Edits to a minibinder against the OCT domain of Obg

The target was the OCT domain of the GTPase Obg from Lactobacillus johnsonii. Its site comprised a largely hydrophobic helical face and a neighboring strand, bordered by loops carrying acidic side chains.

Target sequence: YKKPEDEGFKVERTGEHSFVVTGNKLERLVQRTNLDHTDGIMLLARKLKRLGVDEALRENGAVTGDDVSIADFTFEFVD

Starting binder, 71 residues: GLTPEEQEKFEKGMMELVGILLGMMDPRREEPITLEEVEARLRRNVAKFASPELIDKIVAEAREVFHPFTQ

A model of the two together, with the target as the first chain:
Amino acid sequence: YKKPEDEGFKVERTGEHSFVVTGNKLERLVQRTNLDHTDGIMLLARKLKRLGVDEALRENGAVTGDDVSIADFTFEFVD
Amino acid sequence: GLTPEEQEKFEKGMMELVGILLGMMDPRREEPITLEEVEARLRRNVAKFASPELIDKIVAEAREVFHPFTQ
Repeated sequence: YKKPEDEGFKVERTGEHSFVVTGNKLERLVQRTNLDHTDGIMLLARKLKRLGVDEALRENGAVTGDDVSIADFTFEFVD
Repeated sequence: GLTPEEQEKFEKGMMELVGILLGMMDPRREEPITLEEVEARLRRNVAKFASPELIDKIVAEAREVFHPFTQ
């Protein structure tokens, strides 16, 4: 089986109500995605779900209302 | 349509949908997030940087994204 390093990501708390998610492939995906189209938004959300980013945020203490940043874009975490 | 400045803000606002989508796709969720809640969260978060007209455009797109999830 292949090592997951290229598909890996890290979640780090950056403030009382903020987190950052980093990872080579994920950040490139966000930077290449056309965010002004619903297809791009759905692709990104599905990728984050498949990777378990929401689960990792939860494990790191994220709650509804916290800001999450990836590649200079931000969204509110909704649990 | 949009000016380059409005386009950048539109993309920023569209990114706010990702969190709501993740919440909707959570298999542990027992009650769906209503379209009313989607619009309220989006308007609140997007109002920080977008005009009322741009907010309305972003909300209109959100309705298209979330309609299948609320049925």

The structures and outcomes were all computed, with no measurement of affinity behind them. Each step edited the best binder so far, called the reference, and was compared with it.

Step 1 changed glutamate 11 to histidine and valine 65 to tyrosine, and predicted binding was about the same. In the binder's first helix, His11 replaced a like-charge approach to target Asp36 with a hydrogen bond. In its third helix, Tyr65 reached target Met42 as well as Thr38. These plausible contacts brought no net benefit, and neither edit was kept.

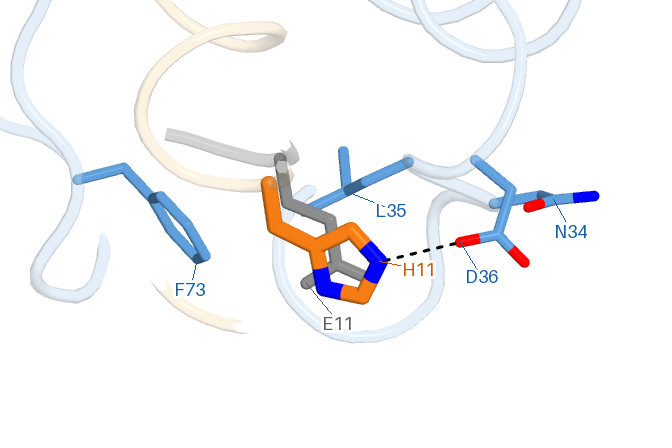
Glutamate 11 to histidine beside target Leu35 and Asp36, with the old side chain gray, the new one orange and target residues blue. Only one of the repeated predictions is pictured each time, with dashes for its possible hydrogen bonds; some don't hold up in repeat predictions, and the text doesn't count them.

Step 2, glutamate 16 to aspartate with arginine 41 to lysine, ranked far worse. The binder's Asp16 still hydrogen-bonded to the backbone of target Glu76 but no longer lay against Phe75. In its second helix, Lys41 lost the salt bridge to target Glu76 and only grazed Val78. Both charges were conserved, which suggested that reach and shape mattered along this strand.

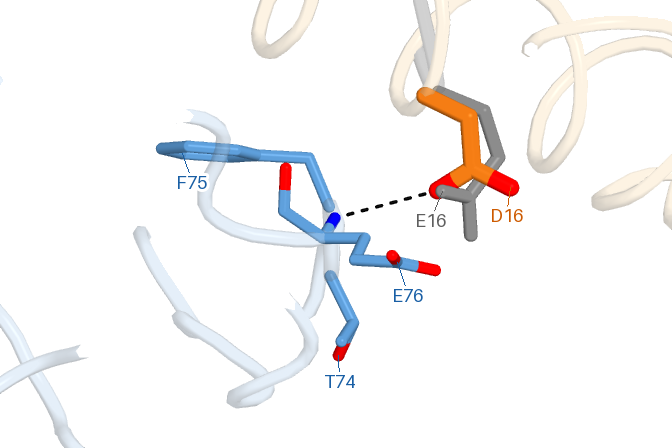
Glutamate 16 to aspartate beside target Thr74, Phe75 and Glu76.

Step 3 changed valine 18 to lysine and methionine 25 to tryptophan, a large predicted loss. Binder Val18 had sat among target Ile41, Leu44, Ala45 and Phe75, and binder Met25 against target Ala45, Arg46 and Lys49. The variant could not be placed reliably. Burying a charge was a likely problem, though the bulky tryptophan may have contributed.

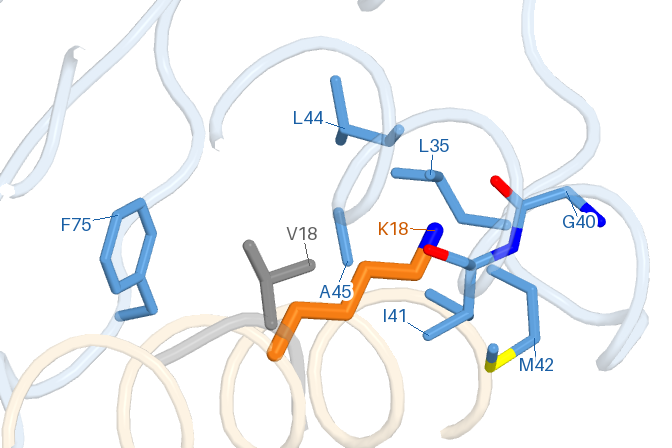
Valine 18 to lysine, laid onto the earlier pose, among target Ile41, Leu44, Ala45 and Phe75.

In step 4, methionine 15 to leucine and glutamate 16 to isoleucine were far inferior by the score. Binder Met15 had touched target Leu44, Phe73 and Phe75, while binder Glu16 lay along the strand. Branched side chains may have fitted less well than these flexible ones, but no dependable pose emerged to show it.

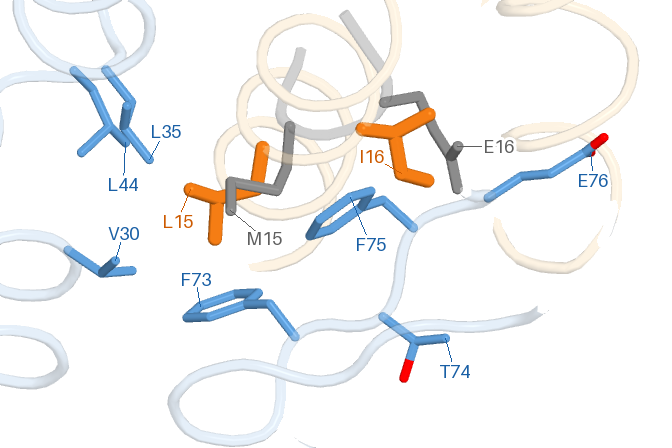
Methionine 15 to leucine and glutamate 16 to isoleucine near target Leu44, Phe73, Phe75 and Glu76.

Step 5 combined glutamate 16 to isoleucine, glycine 23 to tyrosine and valine 65 to histidine; predicted binding was much weaker. The original residues had faced target Phe75, Val78 and Thr38, respectively, and the new arrangement was uncertain. Binder Ile16 had now appeared in two heavy losses, though never alone.

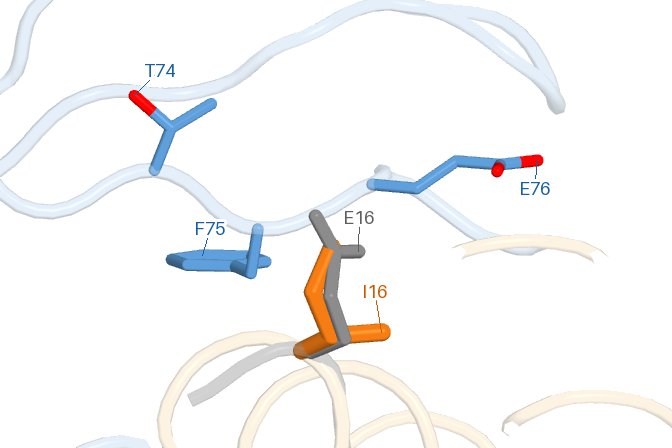
Glutamate 16 to isoleucine beside target Thr74, Phe75 and Glu76.

Step 6, glutamine 7 to leucine with methionine 15 to tryptophan, was predicted to destabilize the complex greatly. Binder Trp15 added contacts with target Val30 and Leu35. However, binder Leu7 gave up the hydrogen bond to target Asp36, and the binder's Phe10 and Glu11 also lost their contacts with that loop. The large ring may have displaced the start of the helix, or the missing hydrogen bond may have released it.

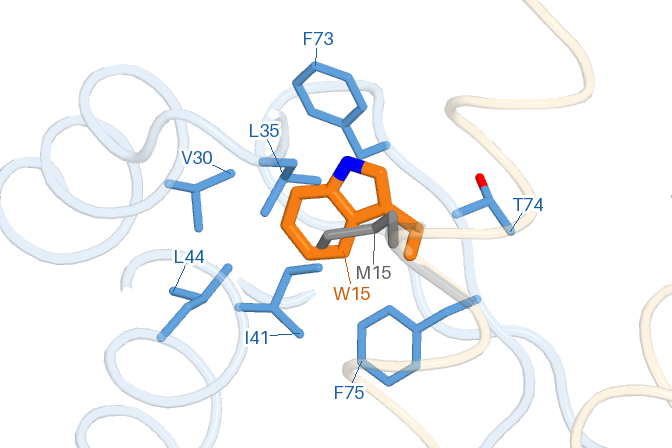
Methionine 15 to tryptophan among target Val30, Leu35, Leu44, Phe73 and Phe75.

Step 7 changed methionine 14 to phenylalanine, glycine 19 to phenylalanine and arginine 28 to glutamine, and ranked far worse, with no trustworthy pose. Binder Met14 had rested on target Leu35 and Ile41, and the binder's loop residue Arg28 had paired with target Asp79. Binder Gly19 had skimmed target Phe75 and Glu76, where a ring perhaps had no room.

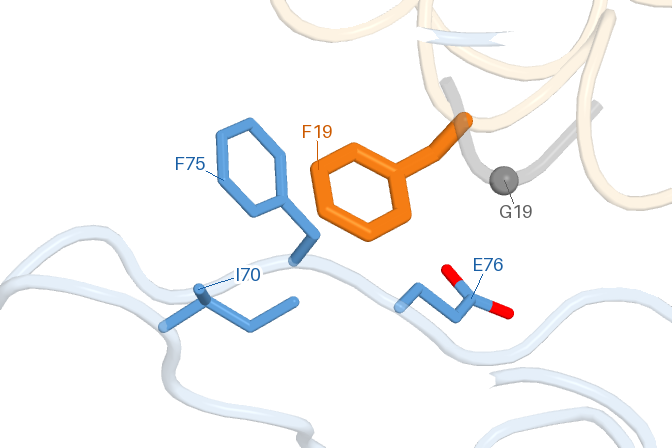
Glycine 19 to phenylalanine near target Ile70, Phe75 and Glu76.

Step 8 changed glutamate 11 to arginine and glutamate 16 to tyrosine, and predicted binding was stronger. Binder Arg11 formed a salt bridge with target Asp36, where two acids had faced each other. Binder Tyr16 exchanged the backbone hydrogen bond for broader packing across target Thr74, Phe75 and Glu76. Either charge pairing or aromatic coverage could have supplied the gain, and both edits entered the reference.

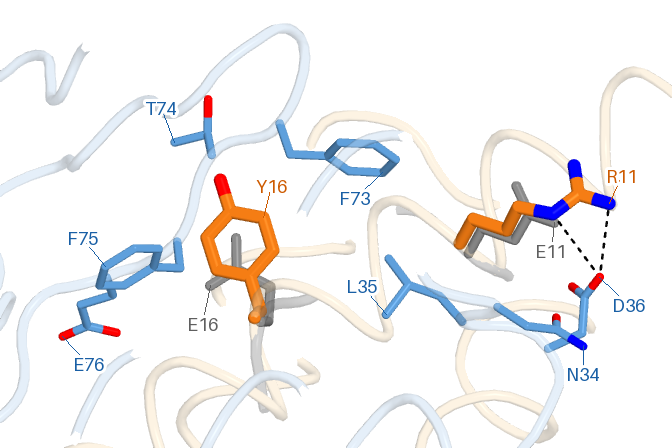
Glutamate 11 to arginine and glutamate 16 to tyrosine with target Leu35, Asp36, Thr74, Phe75 and Glu76.

In step 9, tyrosine 16 to aspartate and asparagine 45 to lysine gave a large predicted loss. Binder Asp16 scarcely reached the strand that tyrosine had covered. In the second helix, Lys45 replaced a hydrogen bond to target Glu76 with salt bridges to Asp67 and Glu76. As in step 2, lost packing at binder position 16 was a plausible cause.

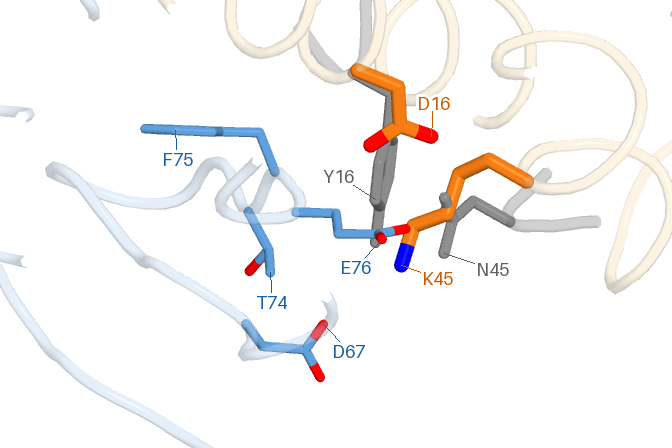
Tyrosine 16 to aspartate and asparagine 45 to lysine near target Asp67, Thr74, Phe75 and Glu76.

Step 10, valine 18 to glutamate with leucine 22 to phenylalanine, was far inferior by the score. Binder Leu22 had nestled among target Leu48, Lys49, Asp54 and Phe75, but the variant's placement was unresolved. Both charges tried at binder position 18 had now accompanied heavy losses, consistent with its nonpolar surroundings, although each came with another edit.

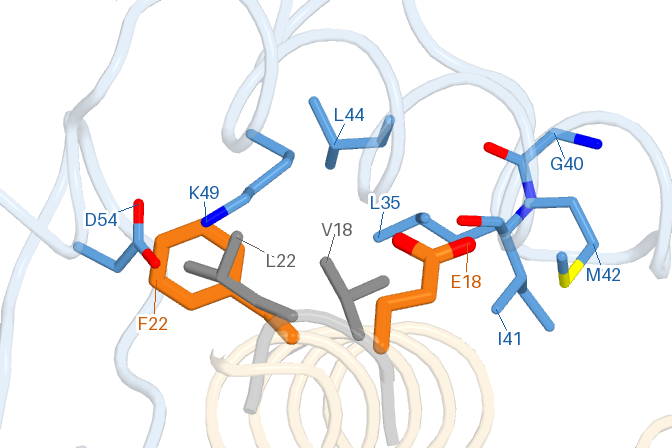
Valine 18 to glutamate and leucine 22 to phenylalanine, laid onto the earlier pose, near target Ile41, Leu44, Lys49 and Asp54.

Step 11 changed methionine 15 to glutamine, leucine 22 to isoleucine and asparagine 45 to glutamine, and predicted binding was much weaker. Binder Gln15 hydrogen-bonded to the backbone of target Thr74 but left Leu35, Leu44 and Phe75. Binder Ile22 gained target Ala45 while losing Lys49 and Phe75, and binder Gln45 kept the bond to target Glu76. Reduced hydrophobic packing seemed the likeliest explanation.

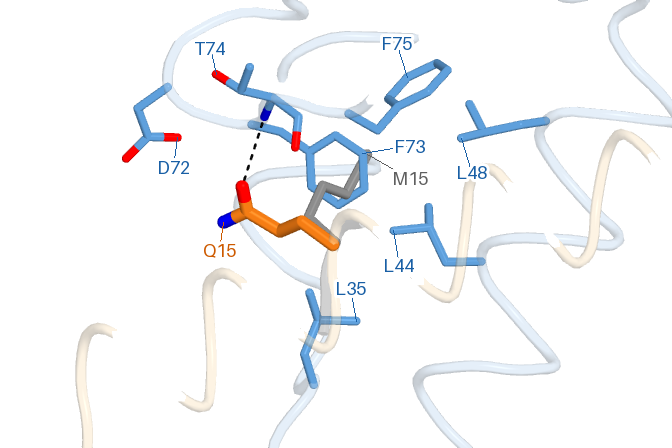
Methionine 15 to glutamine among target Leu35, Leu44, Phe73, Thr74 and Phe75.

Leucine 21 to isoleucine and leucine 22 to alanine, in step 12, ranked worse. Binder Ile21 retained target Met42 and Ala45. Binder Ala22 lost all of leucine's packing and made only a backbone hydrogen bond to target Lys49, so the smaller side chain probably left that hollow underfilled.

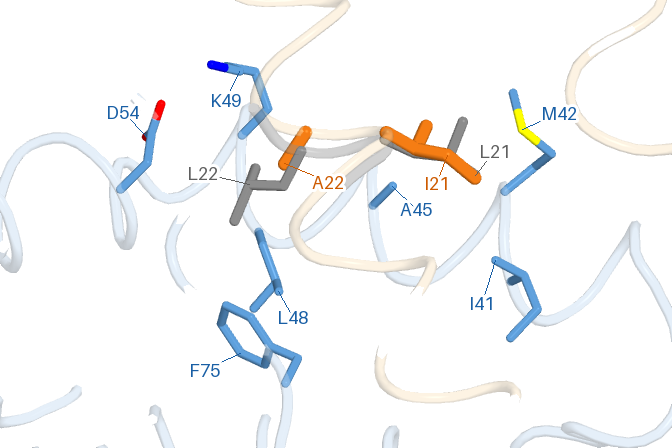
Leucine 21 to isoleucine and leucine 22 to alanine near target Met42, Ala45, Leu48 and Lys49.

Step 13 changed methionine 15 to phenylalanine and aspartate 26 to serine, and was about level by the score. Binder Phe15 kept methionine's partners and added target Val30 and Thr74. In the binder's loop, Ser26 traded a salt bridge with target Arg58 for hydrogen bonds to Arg58 and Asp79. The edits may have been neutral or offset each other, and the reference stood.

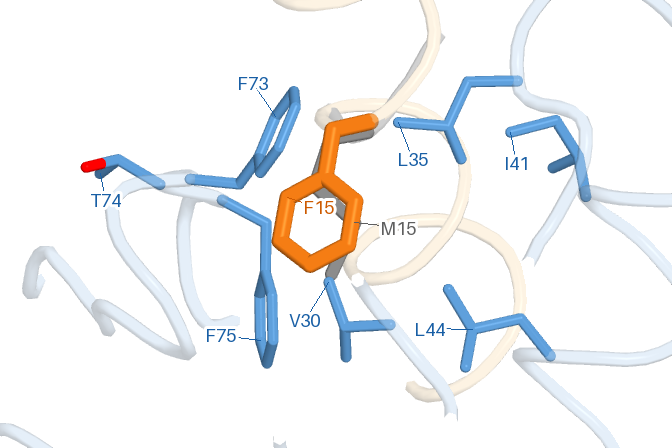
Methionine 15 to phenylalanine among target Val30, Leu35, Leu44, Phe73 and Phe75.

Step 14, methionine 14 to tyrosine alone, was predicted to destabilize the complex. The ring kept target Leu35 and Ile41 and added Asp36 and His37, while binder Leu22 lost touch with target Asp54. The contacts did not clearly explain the result.

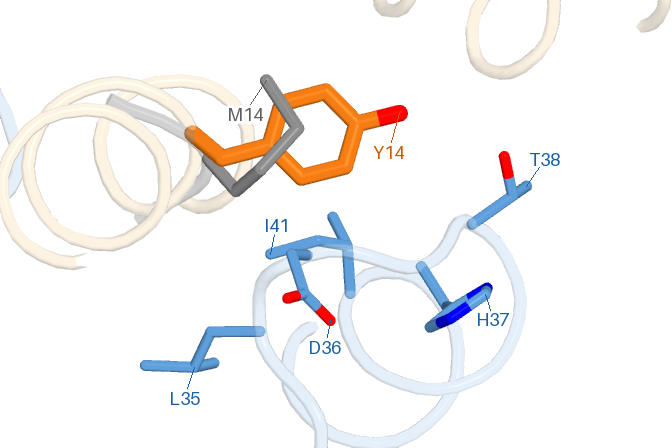
Methionine 14 to tyrosine beside target Leu35, Asp36, His37 and Ile41.

Step 15 changed lysine 12 to tryptophan and glycine 19 to leucine, and ranked far worse, leaving no reliable pose. Both original residues had only brushed the target's strand. Together with step 7, this suggested that binder position 19 lay too close to the target for a large side chain, though neither step isolated it.

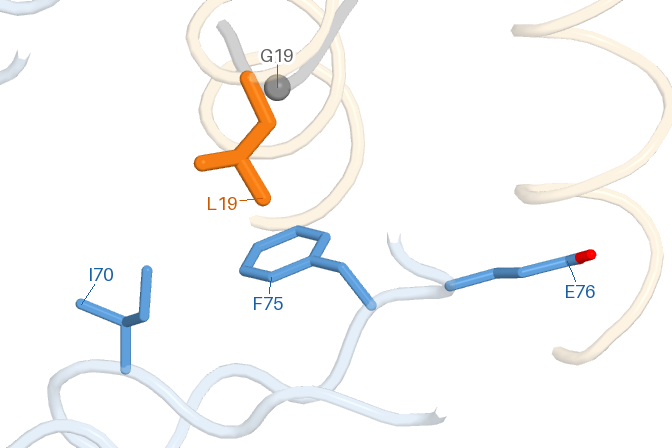
Glycine 19 to leucine near target Ile70, Phe75 and Glu76.

Step 16 combined glycine 23 to alanine, glutamate 61 to methionine and alanine 62 to glycine, for a predicted gain. Binder Ala23 and third-helix Met61 turned glancing approaches into packing against target Val78 and Thr38, respectively. Binder position 62 had no lasting contact before or after. Added nonpolar surface may have helped, as may alanine's preference for helices at position 23. All three edits were carried forward.

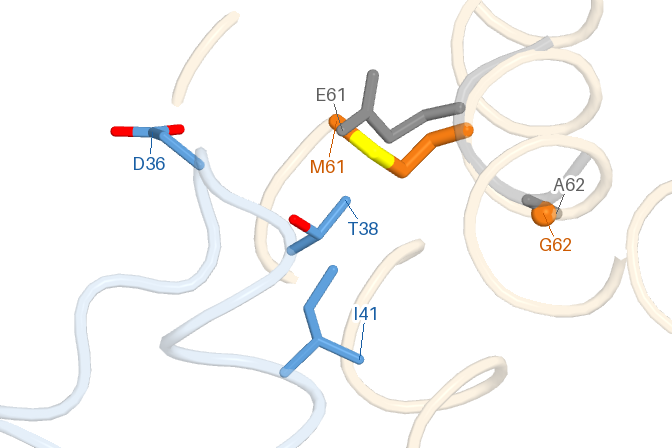
Glutamate 61 to methionine and alanine 62 to glycine near target Asp36, Thr38 and Ile41.

In step 17, proline 68 to leucine was superior by the score and joined the reference. Proline had made no steady contact, whereas leucine lay against target Thr38 and Met42. The binder's Met61 and Val65 also reached target Ile41, with Val65 adding target Met42. Removing a proline, which disrupts helical hydrogen bonding, may have let the third helix settle more closely.

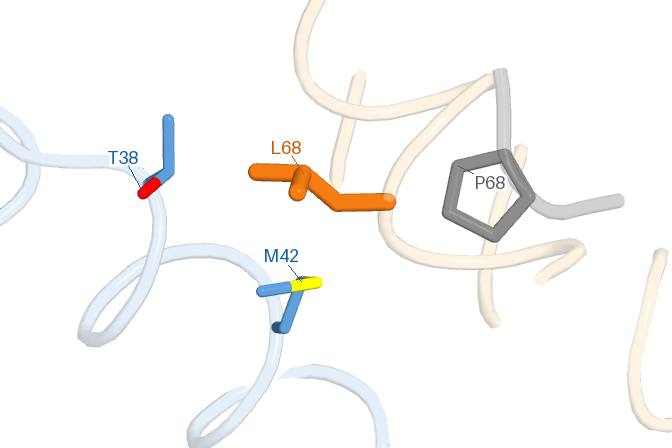
Proline 68 to leucine beside target Thr38 and Met42, with the old binder laid onto the new pose.

Step 18 changed asparagine 45 to glutamine, methionine 61 to tyrosine and phenylalanine 69 to aspartate; predicted binding was weaker. Binder Gln45 touched target Glu76 without the hydrogen bond, and binder Tyr61 left target Ile41 for His37 and the backbone of Asp36. Binder Asp69 largely gave up phenylalanine's contacts with target Met42 and Arg46. The third helix's hydrophobic grip appeared to have loosened.

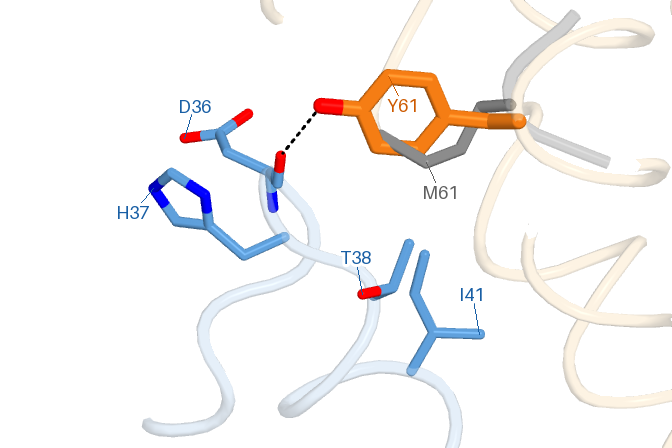
Methionine 61 to tyrosine near target Asp36, His37, Thr38 and Ile41.

Step 19, leucine 21 to tyrosine, brought a predicted loss. Leucine had fitted against target Ile41, Met42 and Ala45, whereas tyrosine merely grazed Ala45. The longer, rigid side chain apparently could not occupy the same space.

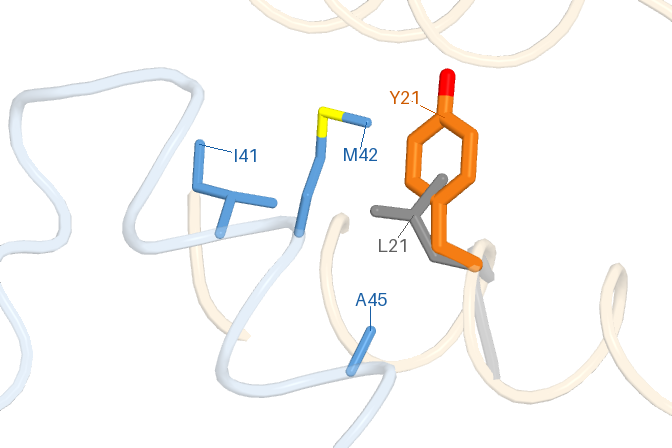
Leucine 21 to tyrosine beside target Ile41, Met42 and Ala45.

The best design was the reference from step 17, carrying Arg11, Tyr16, Ala23, Met61, Gly62 and Leu68. It ranked far better than the start, and its interface was predicted with confidence.

Final binder: GLTPEEQEKFRKGMMYLVGILLAMMDPRREEPITLEEVEARLRRNVAKFASPELIDKIVAMGREVFHLFTQ

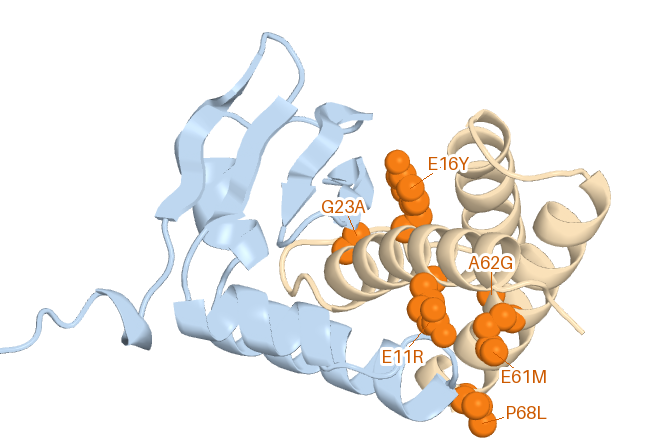
The final complex, with the target pale blue, the binder pale orange and side chains that differ from the start as orange spheres.

The predictions favored a hydrophobic first helix, with binder Met14, Met15, Leu17, Val18, Leu21, Leu22 and Met25 covering the target's helical face, Phe73 and Phe75. Around that core, they favored arginine at binder position 11 opposite target Asp36, together with tyrosine at 16 along the strand. The binder's Arg41 and Asn45 remained polar partners for target Glu76, and its small Ala23 met target Val78. On the third helix, nonpolar side chains at 61, 65, 68 and 69 covered target Thr38, Ile41 and Met42, with binder Leu68 the only gain isolated to one edit.

The clearest thing to avoid in the binder was tyrosine at 14 or 21. Combined edits also argued against charge at 18, bulk at 19, aspartate or isoleucine at 16, glutamine at 15 and a shortened side chain at 22. Hydrophobicity alone seemed insufficient at 15, where phenylalanine was tolerated but leucine and tryptophan both appeared in large predicted losses.